The target is a copper-binding protein from unclassified Rhodospirillales.

Target sequence: MAAPSPMSSMGAGHEMRHAGEMQMAHEGHVHAQASGTVNSVDAGAHKVNISHGAIKDLGWPPMTMDFPVAPAVNLKSIKPGSRVNFMLEKGDDGMPVIQSISPTRAGG

Starting nanobody, numbered sequentially along the chain: QVQLQESGGGLVQAGGSLRLSCAASERDLSDYIMGWFRQGPGKEREFAAAITWKDGFTYYADSVKGRFTISRDNDKNTVYLQMNSLKPDDTAVYYCAASKVRFFIFFSPEAPDYYWGQGTQVTVSS

A model of the two together, with the target as the first chain:
């Protein structure tokens, strides 16, 4: 029996077999992992600019974008030119928000 | 219903600059993202640049990053695309587009519920 709980409690309460839940923006719909190169950091505004490749889970082409960053995320270790891995979640206004970001390291 | 009117296209030599404008009829754009797609000869329409009205966040396709700058004027309900260092490959019809902000959709020309302008031709000669 595969781990039934990994669906998360919130997902388990939704009747996924109904036509209604099939129209939701898929089960990965508010969450995506990505990588890219940081172009600028504005820690005071909690904003970073990143050049990234395509993000297929979101249907995004390669782009350079401003991303808002969640308040708890520490940007001190992130410098222009850094290659990073980051995780996006959908914000309340529909904007993609970085919830975690870290430098990419060899052997990592 | 949003109506979009582009202007500013034309003929320019490689290395030159143009500024496109797109005026929107909607008075409250606070929930909108607006920008440009472009379609070159024999190519599919592709995303170029966009900006959100509320926070002014910008988005650029790789092919235009560093050369194009998108901005907006809230008082005029207008977005601008400053195009610098133009190349022959930038030759295209540029279409203004607008949609309500959604996490997954704006950057694909196939997304539903776009409002589209009629397009303005940009031609970059070598």
């Amino acid at each position: 029996m595969a781990a039934p709980s990994p669906m998360s409690s919130m997902g388990a309460g939704h009747e996924m077999r109904h036509a209604g839940e099939m129209q939701m923006a898929h089960e990965g719909h508010v969450h995506a992992q990505a990588s890219g190169t940081v172009n600028s950091v504005d820690a005071g505004a909690h904003k970073v600019n990143i050049s990234h490749g395509a993000i297929k889970d979101l249907g995004w082409p390669p782009m350079t974008m401003d991303f808002p960053v969640a308040p708890a995320v520490n940007l001190k270790s992130i410098k222009p030119g850094s290659r990073v891995n980051f995780m996006l979640e959908k914000g309340d206004d529909g904007m993609p928000v970085i919830q975690s970001i870290s430098p990419t390291r060899a052997g990592g | 219903q949003v109506q979009l009117q582009e202007s500013g296209g034309g003929l320019v030599q490689a290395g030159g600059s143009l500024r496109l404008s797109c005026a929107a009829s909607e008075r409250d754009l606070s929930d909108y993202i607006m920008g440009w797609f472009r379609q070159g000869p024999g190519k599919e329409r592709e995303f170029a640049a966009a900006i959100t009205w509320k926070d002014g966040f910008t988005y650029y396709a790789d092919s235009v990053k560093g050369r194009f700058t998108i901005s907006r004027d809230n008082d005029k309900n207008t977005v601008y695309l400053q195009m610098n260092s133009l190349k022959p490959d930038d030759t295209a019809v540029y279409y203004c587009a607008a949609s309500k902000v959604r996490f997954f959709i704006f950057f694909s020309p196939e997304a539903p519920d776009y409002y589209w302008g009629q397009g303005t031709q940009v031609t970059v000669s070598s």

All structures and binding outcomes described here were computed, and none was measured.

The first mutant of the nanobody combined D55G in CDR2 with R102E in CDR3. D55 lay near the like charge of target D93, and R102 grazed target G94. Predicted binding was reduced, and the starting design remained the running best. The mutant could not be placed reliably, so any benefit from removing the charge repulsion could not be assessed.

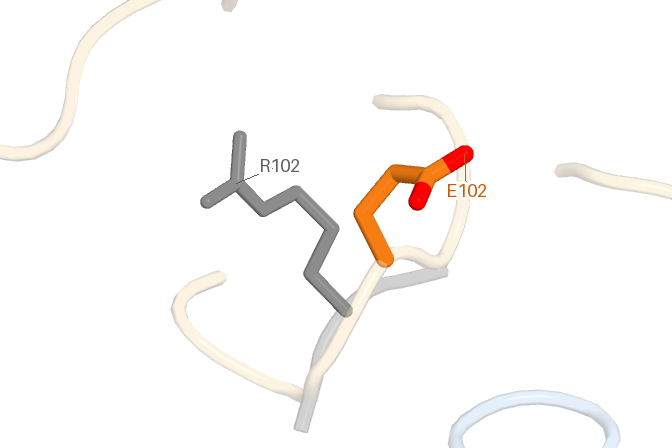
R102E is shown with the mutant laid onto the earlier pose, the old side chain gray and the new one orange; target residues, blue in these close-ups, are too distant to appear. Here and below, any dashes link polar atoms that lie close in one sampled model; the discussion ignores those that don't recur across predictions.

T58R and F103Y came next. T58, in CDR2, hydrogen-bonded to target D66 through both backbone and side chain, while F103, in CDR3, rested against target V30, E89, K90 and P96. Predicted binding was essentially unchanged, and neither substitution was kept. In a shifted pose, R58 retained the bonds involving backbone, and Y103 and binder F104 lay against target K90. Backbone bonding depends little on the side chain, which may explain the tolerance at 58.

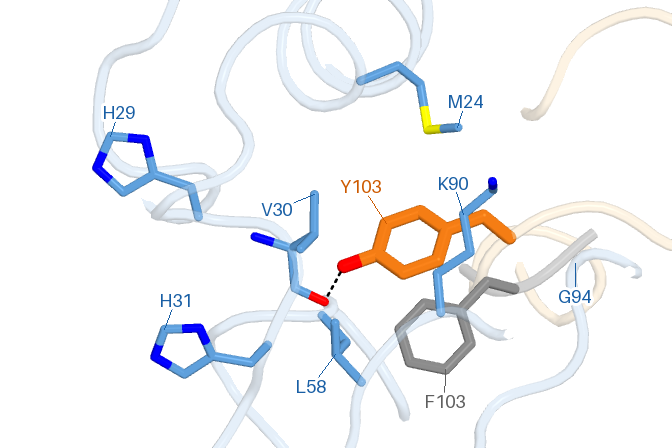
F103Y is shown among target residues including V30, L58, K90 and G94.

V101K and S108V both altered CDR3, where V101 lay against target G94 and S108 had no persistent contact. Predicted binding was greatly improved, and this mutant became the running best. K101 made no lasting contact, and V108 brushed target L58 and G59. The pose moved: binder F103 left target V30 and K90 for G94, while binder F104 gained target E89 and K90. The gain may have come from reseating these rings, though neither substitution could be credited alone.

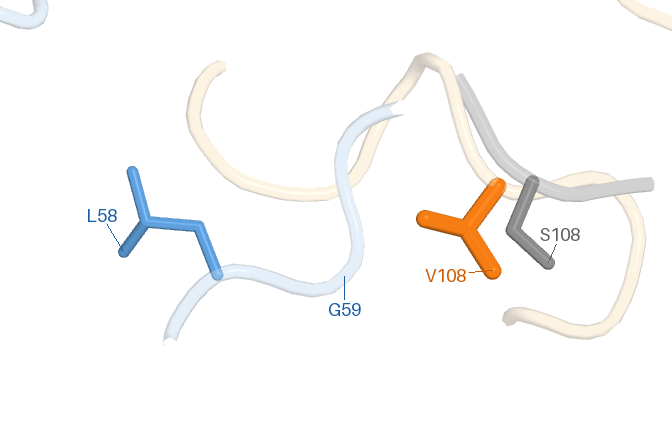
S108V is shown beside target L58 and G59.

F57N was paired with I105Y. The CDR2 ring of F57 covered target K47, D66, F67, P68 and M95, whereas I105 in CDR3 had no regular partner. The pair was expected to hurt badly and was dropped. No reliable pose emerged, but a small polar amide would plausibly be a poor replacement for so broad a packing surface.

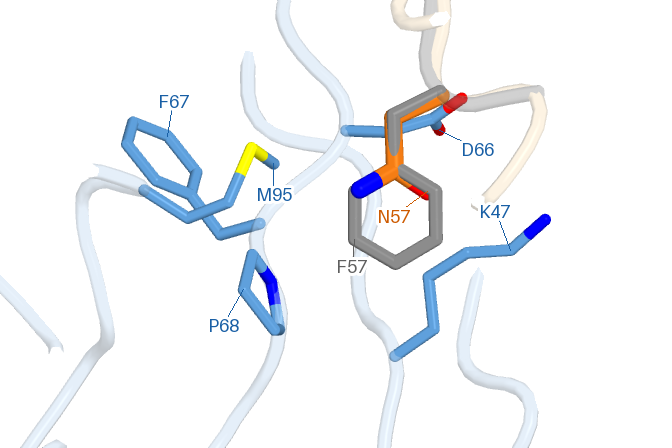
F57N is shown with the mutant laid onto the earlier pose, near target K47, D66, F67, P68 and M95.

R102S and P109L replaced CDR3 residues that held no steady contact in the running best. Predicted binding was reduced, so both were discarded. The new residues also stayed clear of the target, and the contacts did not explain the loss.

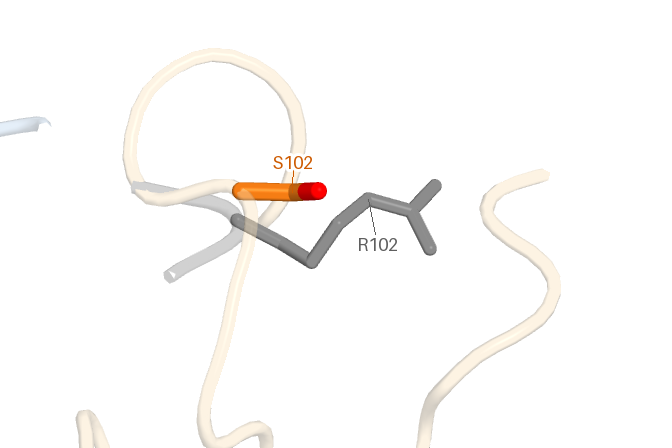
R102S is shown with no target residue near enough to draw.

Another mutant carried Y59S and I105V. Y59, in CDR2, leaned on target M65, while I105 did not engage the target. This combination was expected to help, and it became the running best, with K101 and V108 retained. S59 still met target M65, and V105 remained free. A small side chain at 59 may have let CDR2 sit more comfortably, although a contribution from V105 could not be excluded.

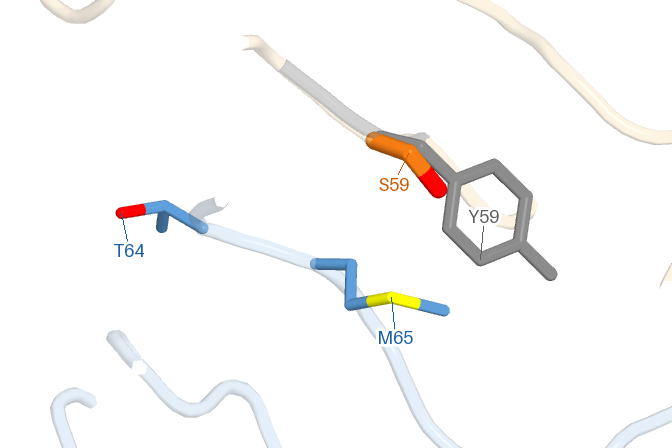
Y59S is shown by target T64 and M65, with the old binder laid onto the new pose.

V105Y and P109L then enlarged two CDR3 residues without stable target contacts. Predicted binding stayed about level, and the running best stood. Y105 only skimmed target V30 and K90, and L109 found no partner, suggesting that both positions were peripheral.

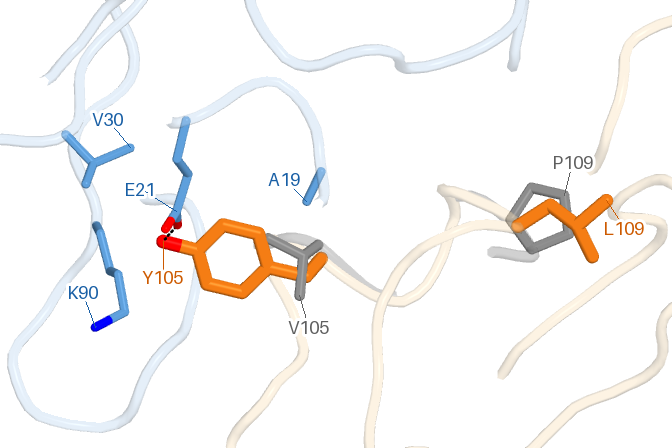
V105Y and P109L are shown with target A19, E21, V30 and K90.

S59Y restored tyrosine where serine touched target M65, and was accompanied by P109L, away from the interface. The mutant was expected to hurt and was set aside. Y59 still met target M65 and L109 stayed free; binder F104 gained packing with target W60, but binder D55 again approached the like charge of target D93. Since P109L had been tolerated in the preceding mutant, tyrosine was the likelier cause.

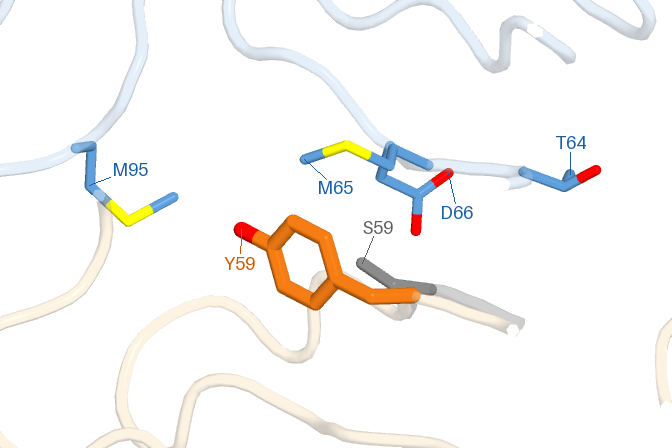
S59Y is shown near target T64, M65, D66 and M95.

T52L was combined with S59Y in CDR2, where T52 contacted target M95 and S59 contacted target M65. Predicted binding was sharply reduced, and the pair was rejected. Both new residues kept their methionine partners, but binder F57 lost target F67. The added bulk on either side may have displaced its ring.

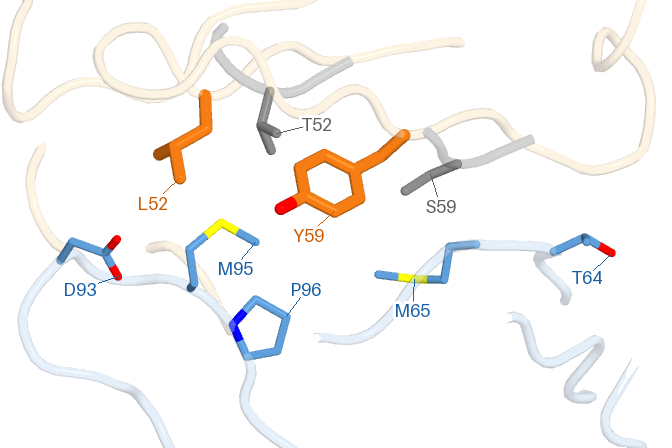
S59Y and T52L are shown with target T64, M65, D93, M95 and P96.

F57N returned with V105Y, replacing the ring spread across target K47, D66, F67, P68 and M95, and a valine with no steady partner. A large reduction in predicted binding followed, leaving the running best in place. N57 hydrogen-bonded to target K47 and lay against D66 but lost the rest, while Y105 grazed target V30. With V105Y tolerated earlier, the likely lesson was that a hydrogen bond could not repay the lost nonpolar packing.

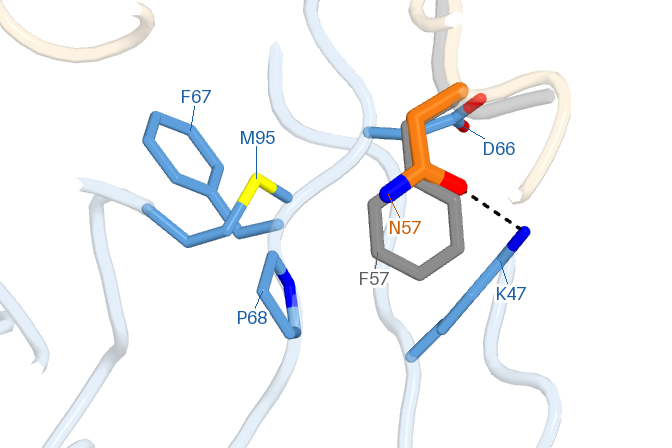
F57N is shown facing target K47, D66, F67, P68 and M95.

The next mutant joined T52L, at the contact with target M95, to V105Y, at a position that had been free. It was expected to hurt and was not retained. L52 still met target M95, and Y105 lightly touched target E21 and K90. No lost contact accounted for the result, though the earlier tolerance of Y105 pointed toward leucine.

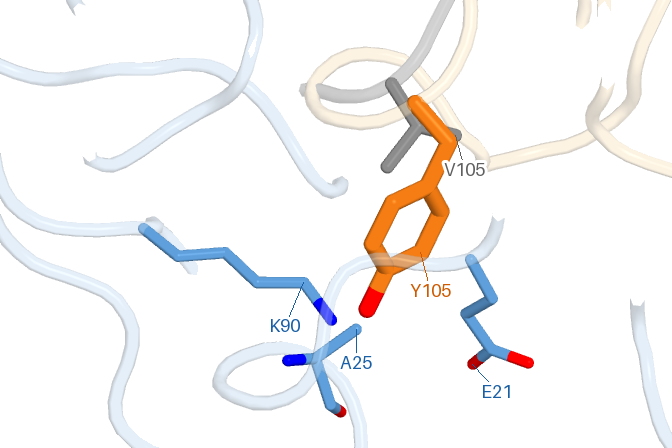
V105Y is shown near target E21, A25 and K90.

T52L was also tried with P109L, again changing the threonine against target M95 and a proline without a target partner. Predicted binding was reduced, and neither was adopted. L52 kept its contact and L109 made none, but the pose shifted and binder F104 reached target M95. Every T52L mutant had fared worse, suggesting that leucine fitted this site less well than the compact threonine.

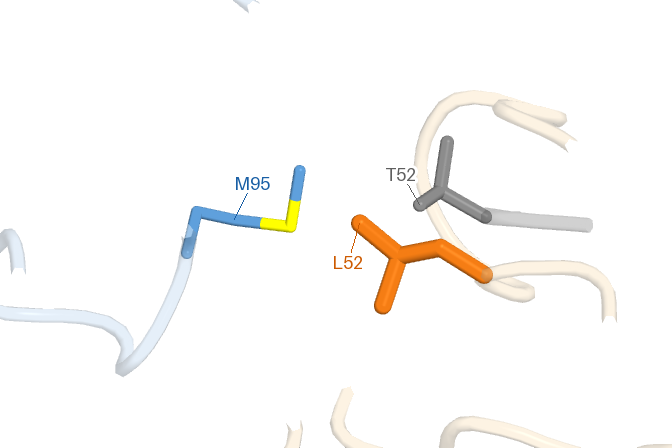
T52L is shown next to target M95.

S59Q and F107L changed the serine on target M65 and a CDR3 ring nestled against target W60, M63 and M65. Together they were expected to hurt severely, and they were discarded. Q59 preserved its contact, but L107 merely brushed target W60, and in the altered pose binder F104 lost its backbone hydrogen bond to that residue. Aromatic rings pack well with tryptophan and methionine, so leucine probably left this patch underfilled, though Q59 may have shared the blame.

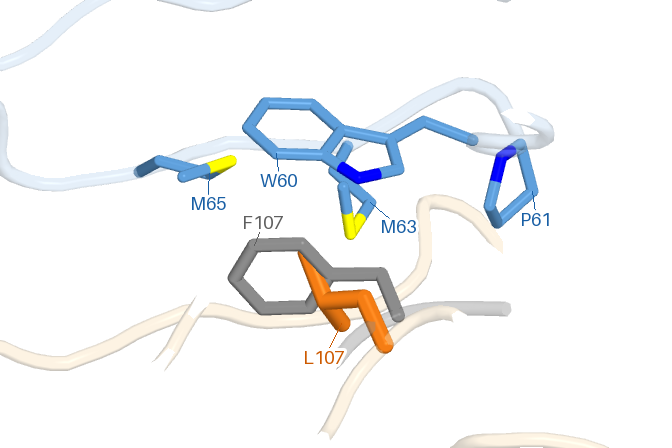
F107L is shown with target W60, P61, M63 and M65.

S59R was coupled with F104L. S59 touched target M65, while F104 lay against target L58, E89, K90 and P96 and formed a backbone hydrogen bond to W60. Predicted binding was much reduced, and the running best held. R59 still met target M65, but L104 retained only the hydrogen bond and target P96. As the pose moved, binder F107 traded target M65 for P61, and binder D62 lost its backbone bond to target P62. Crowding at 59 and reduced coverage at 104 could both have contributed.

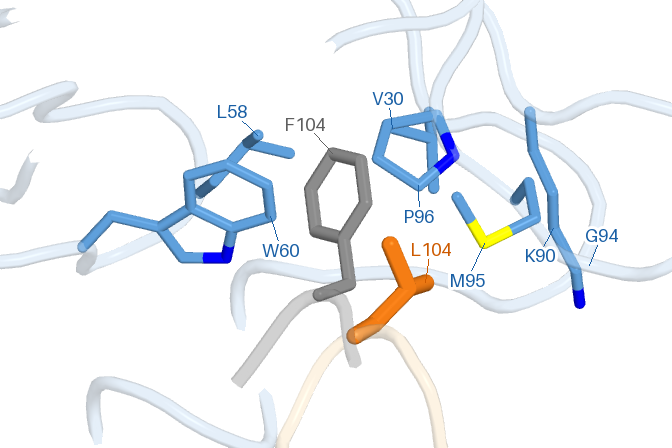
F104L is shown among target residues including L58, W60, K90 and P96.

T52A and F104S shrank the threonine on target M95 and the ring spanning target L58, E89, K90 and P96. This mutant was expected to hurt greatly and was dropped. The pose changed, A52 scarcely reached target M95, and S104 kept only the backbone bond to target W60. That bond was apparently insufficient without the surrounding packing.

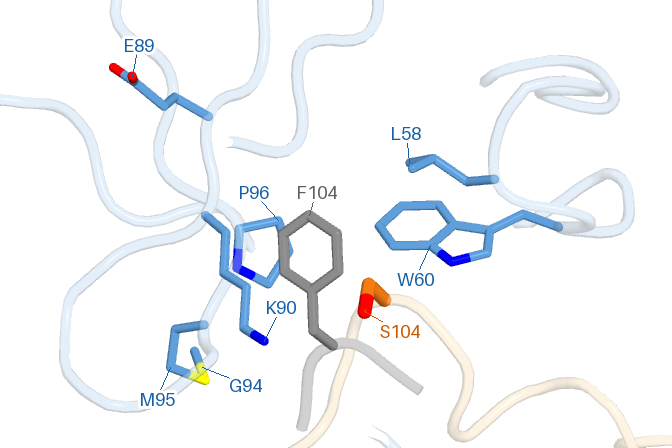
F104S is shown with target residues including L58, W60, E89, K90 and P96.

S59N and F103I replaced the serine on target M65 and the ring now resting on target G94 and M95. Predicted binding dropped steeply, and both were rejected. The new residues kept the same partners, so the contacts offered no explanation. Branched isoleucine may have suited the flat glycine surface less well than a ring, or asparagine may have been too large at 59.

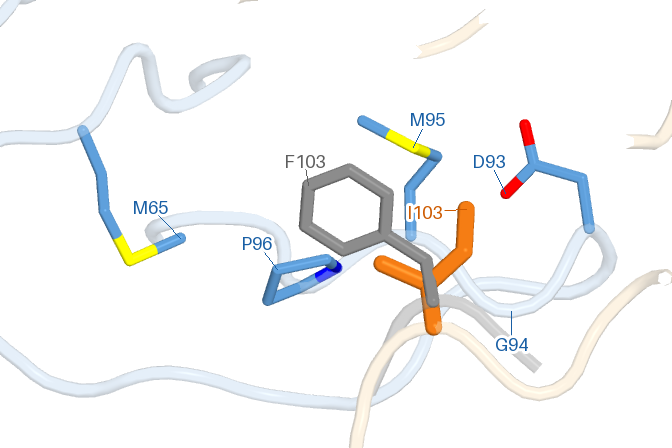
F103I is shown near target M65, D93, G94, M95 and P96.

F57L and F104R removed the ring over target K47, D66, F67, P68 and M95 and the ring over target L58, E89, K90 and P96. Predicted binding was reduced, and the running best was kept. In a shifted pose, L57 held target K47, D66 and P68, R104 kept only the backbone bond to target W60, and binder T52 lost target M95. Neither replacement seemed able to reproduce phenylalanine's coverage.

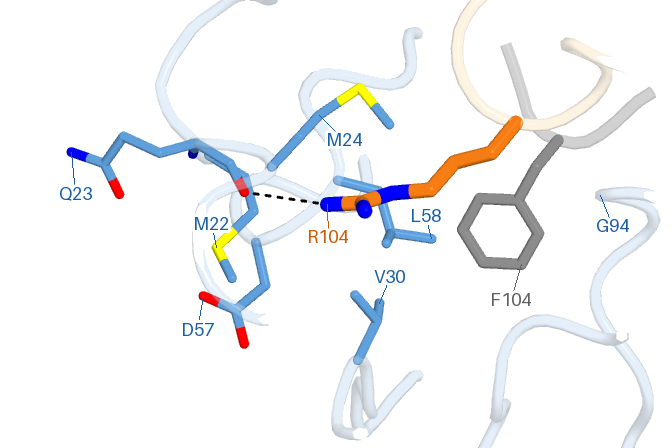
F104R is shown amid target residues including M24, V30, D57, L58 and G94.

The best design overall carried Y59S, V101K, I105V and S108V. Its predicted binding was greatly improved over the start, and its interface was modelled with confidence.

Final sequence: QVQLQESGGGLVQAGGSLRLSCAASERDLSDYIMGWFRQGPGKEREFAAAITWKDGFTSYADSVKGRFTISRDNDKNTVYLQMNSLKPDDTAVYYCAASKKRFFVFFVPEAPDYYWGQGTQVTVSS

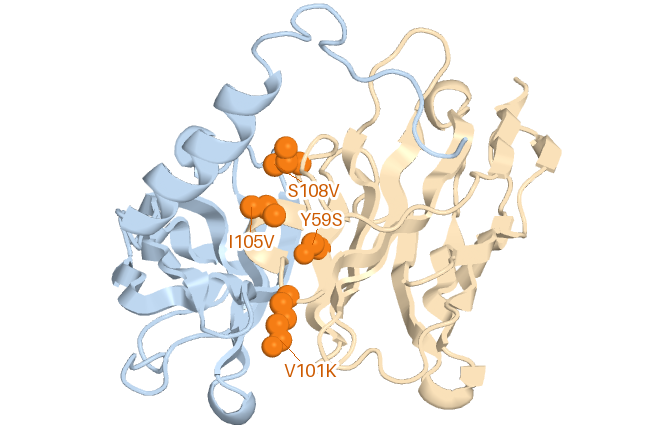
The final complex is shown with the target pale blue, the binder pale orange and the side chains that differ from the start as orange spheres.

For this target, the predictions favored aromatic packing around a backbone-bonded core. Binder T58, Y60 and D62 formed backbone hydrogen bonds with target D66, T64 and P62, respectively, supported by binder F47 on target M63 and binder K65 at target S51 and T64. Phenylalanine was preferred at binder 57, over target F67, P68 and M95; at 104, between target L58 and P96; and at 107, against target W60, M63 and M65. Binder 103, on target G94 and M95, also appeared to want a ring, with tyrosine tolerated in an earlier background.

Beside the target's methionines, the predictions favored compact binder residues: threonine at 52 and serine at 59. K101 and V108 were favored as a pair, with V108 finally resting on target G59, while added bulk at 105 and 109 brought no predicted gain. The changes to avoid were nonaromatic replacements for the rings, enlargement at 59, leucine or alanine at 52, and possibly loss of R102, bearing in mind that each was tested only alongside another substitution.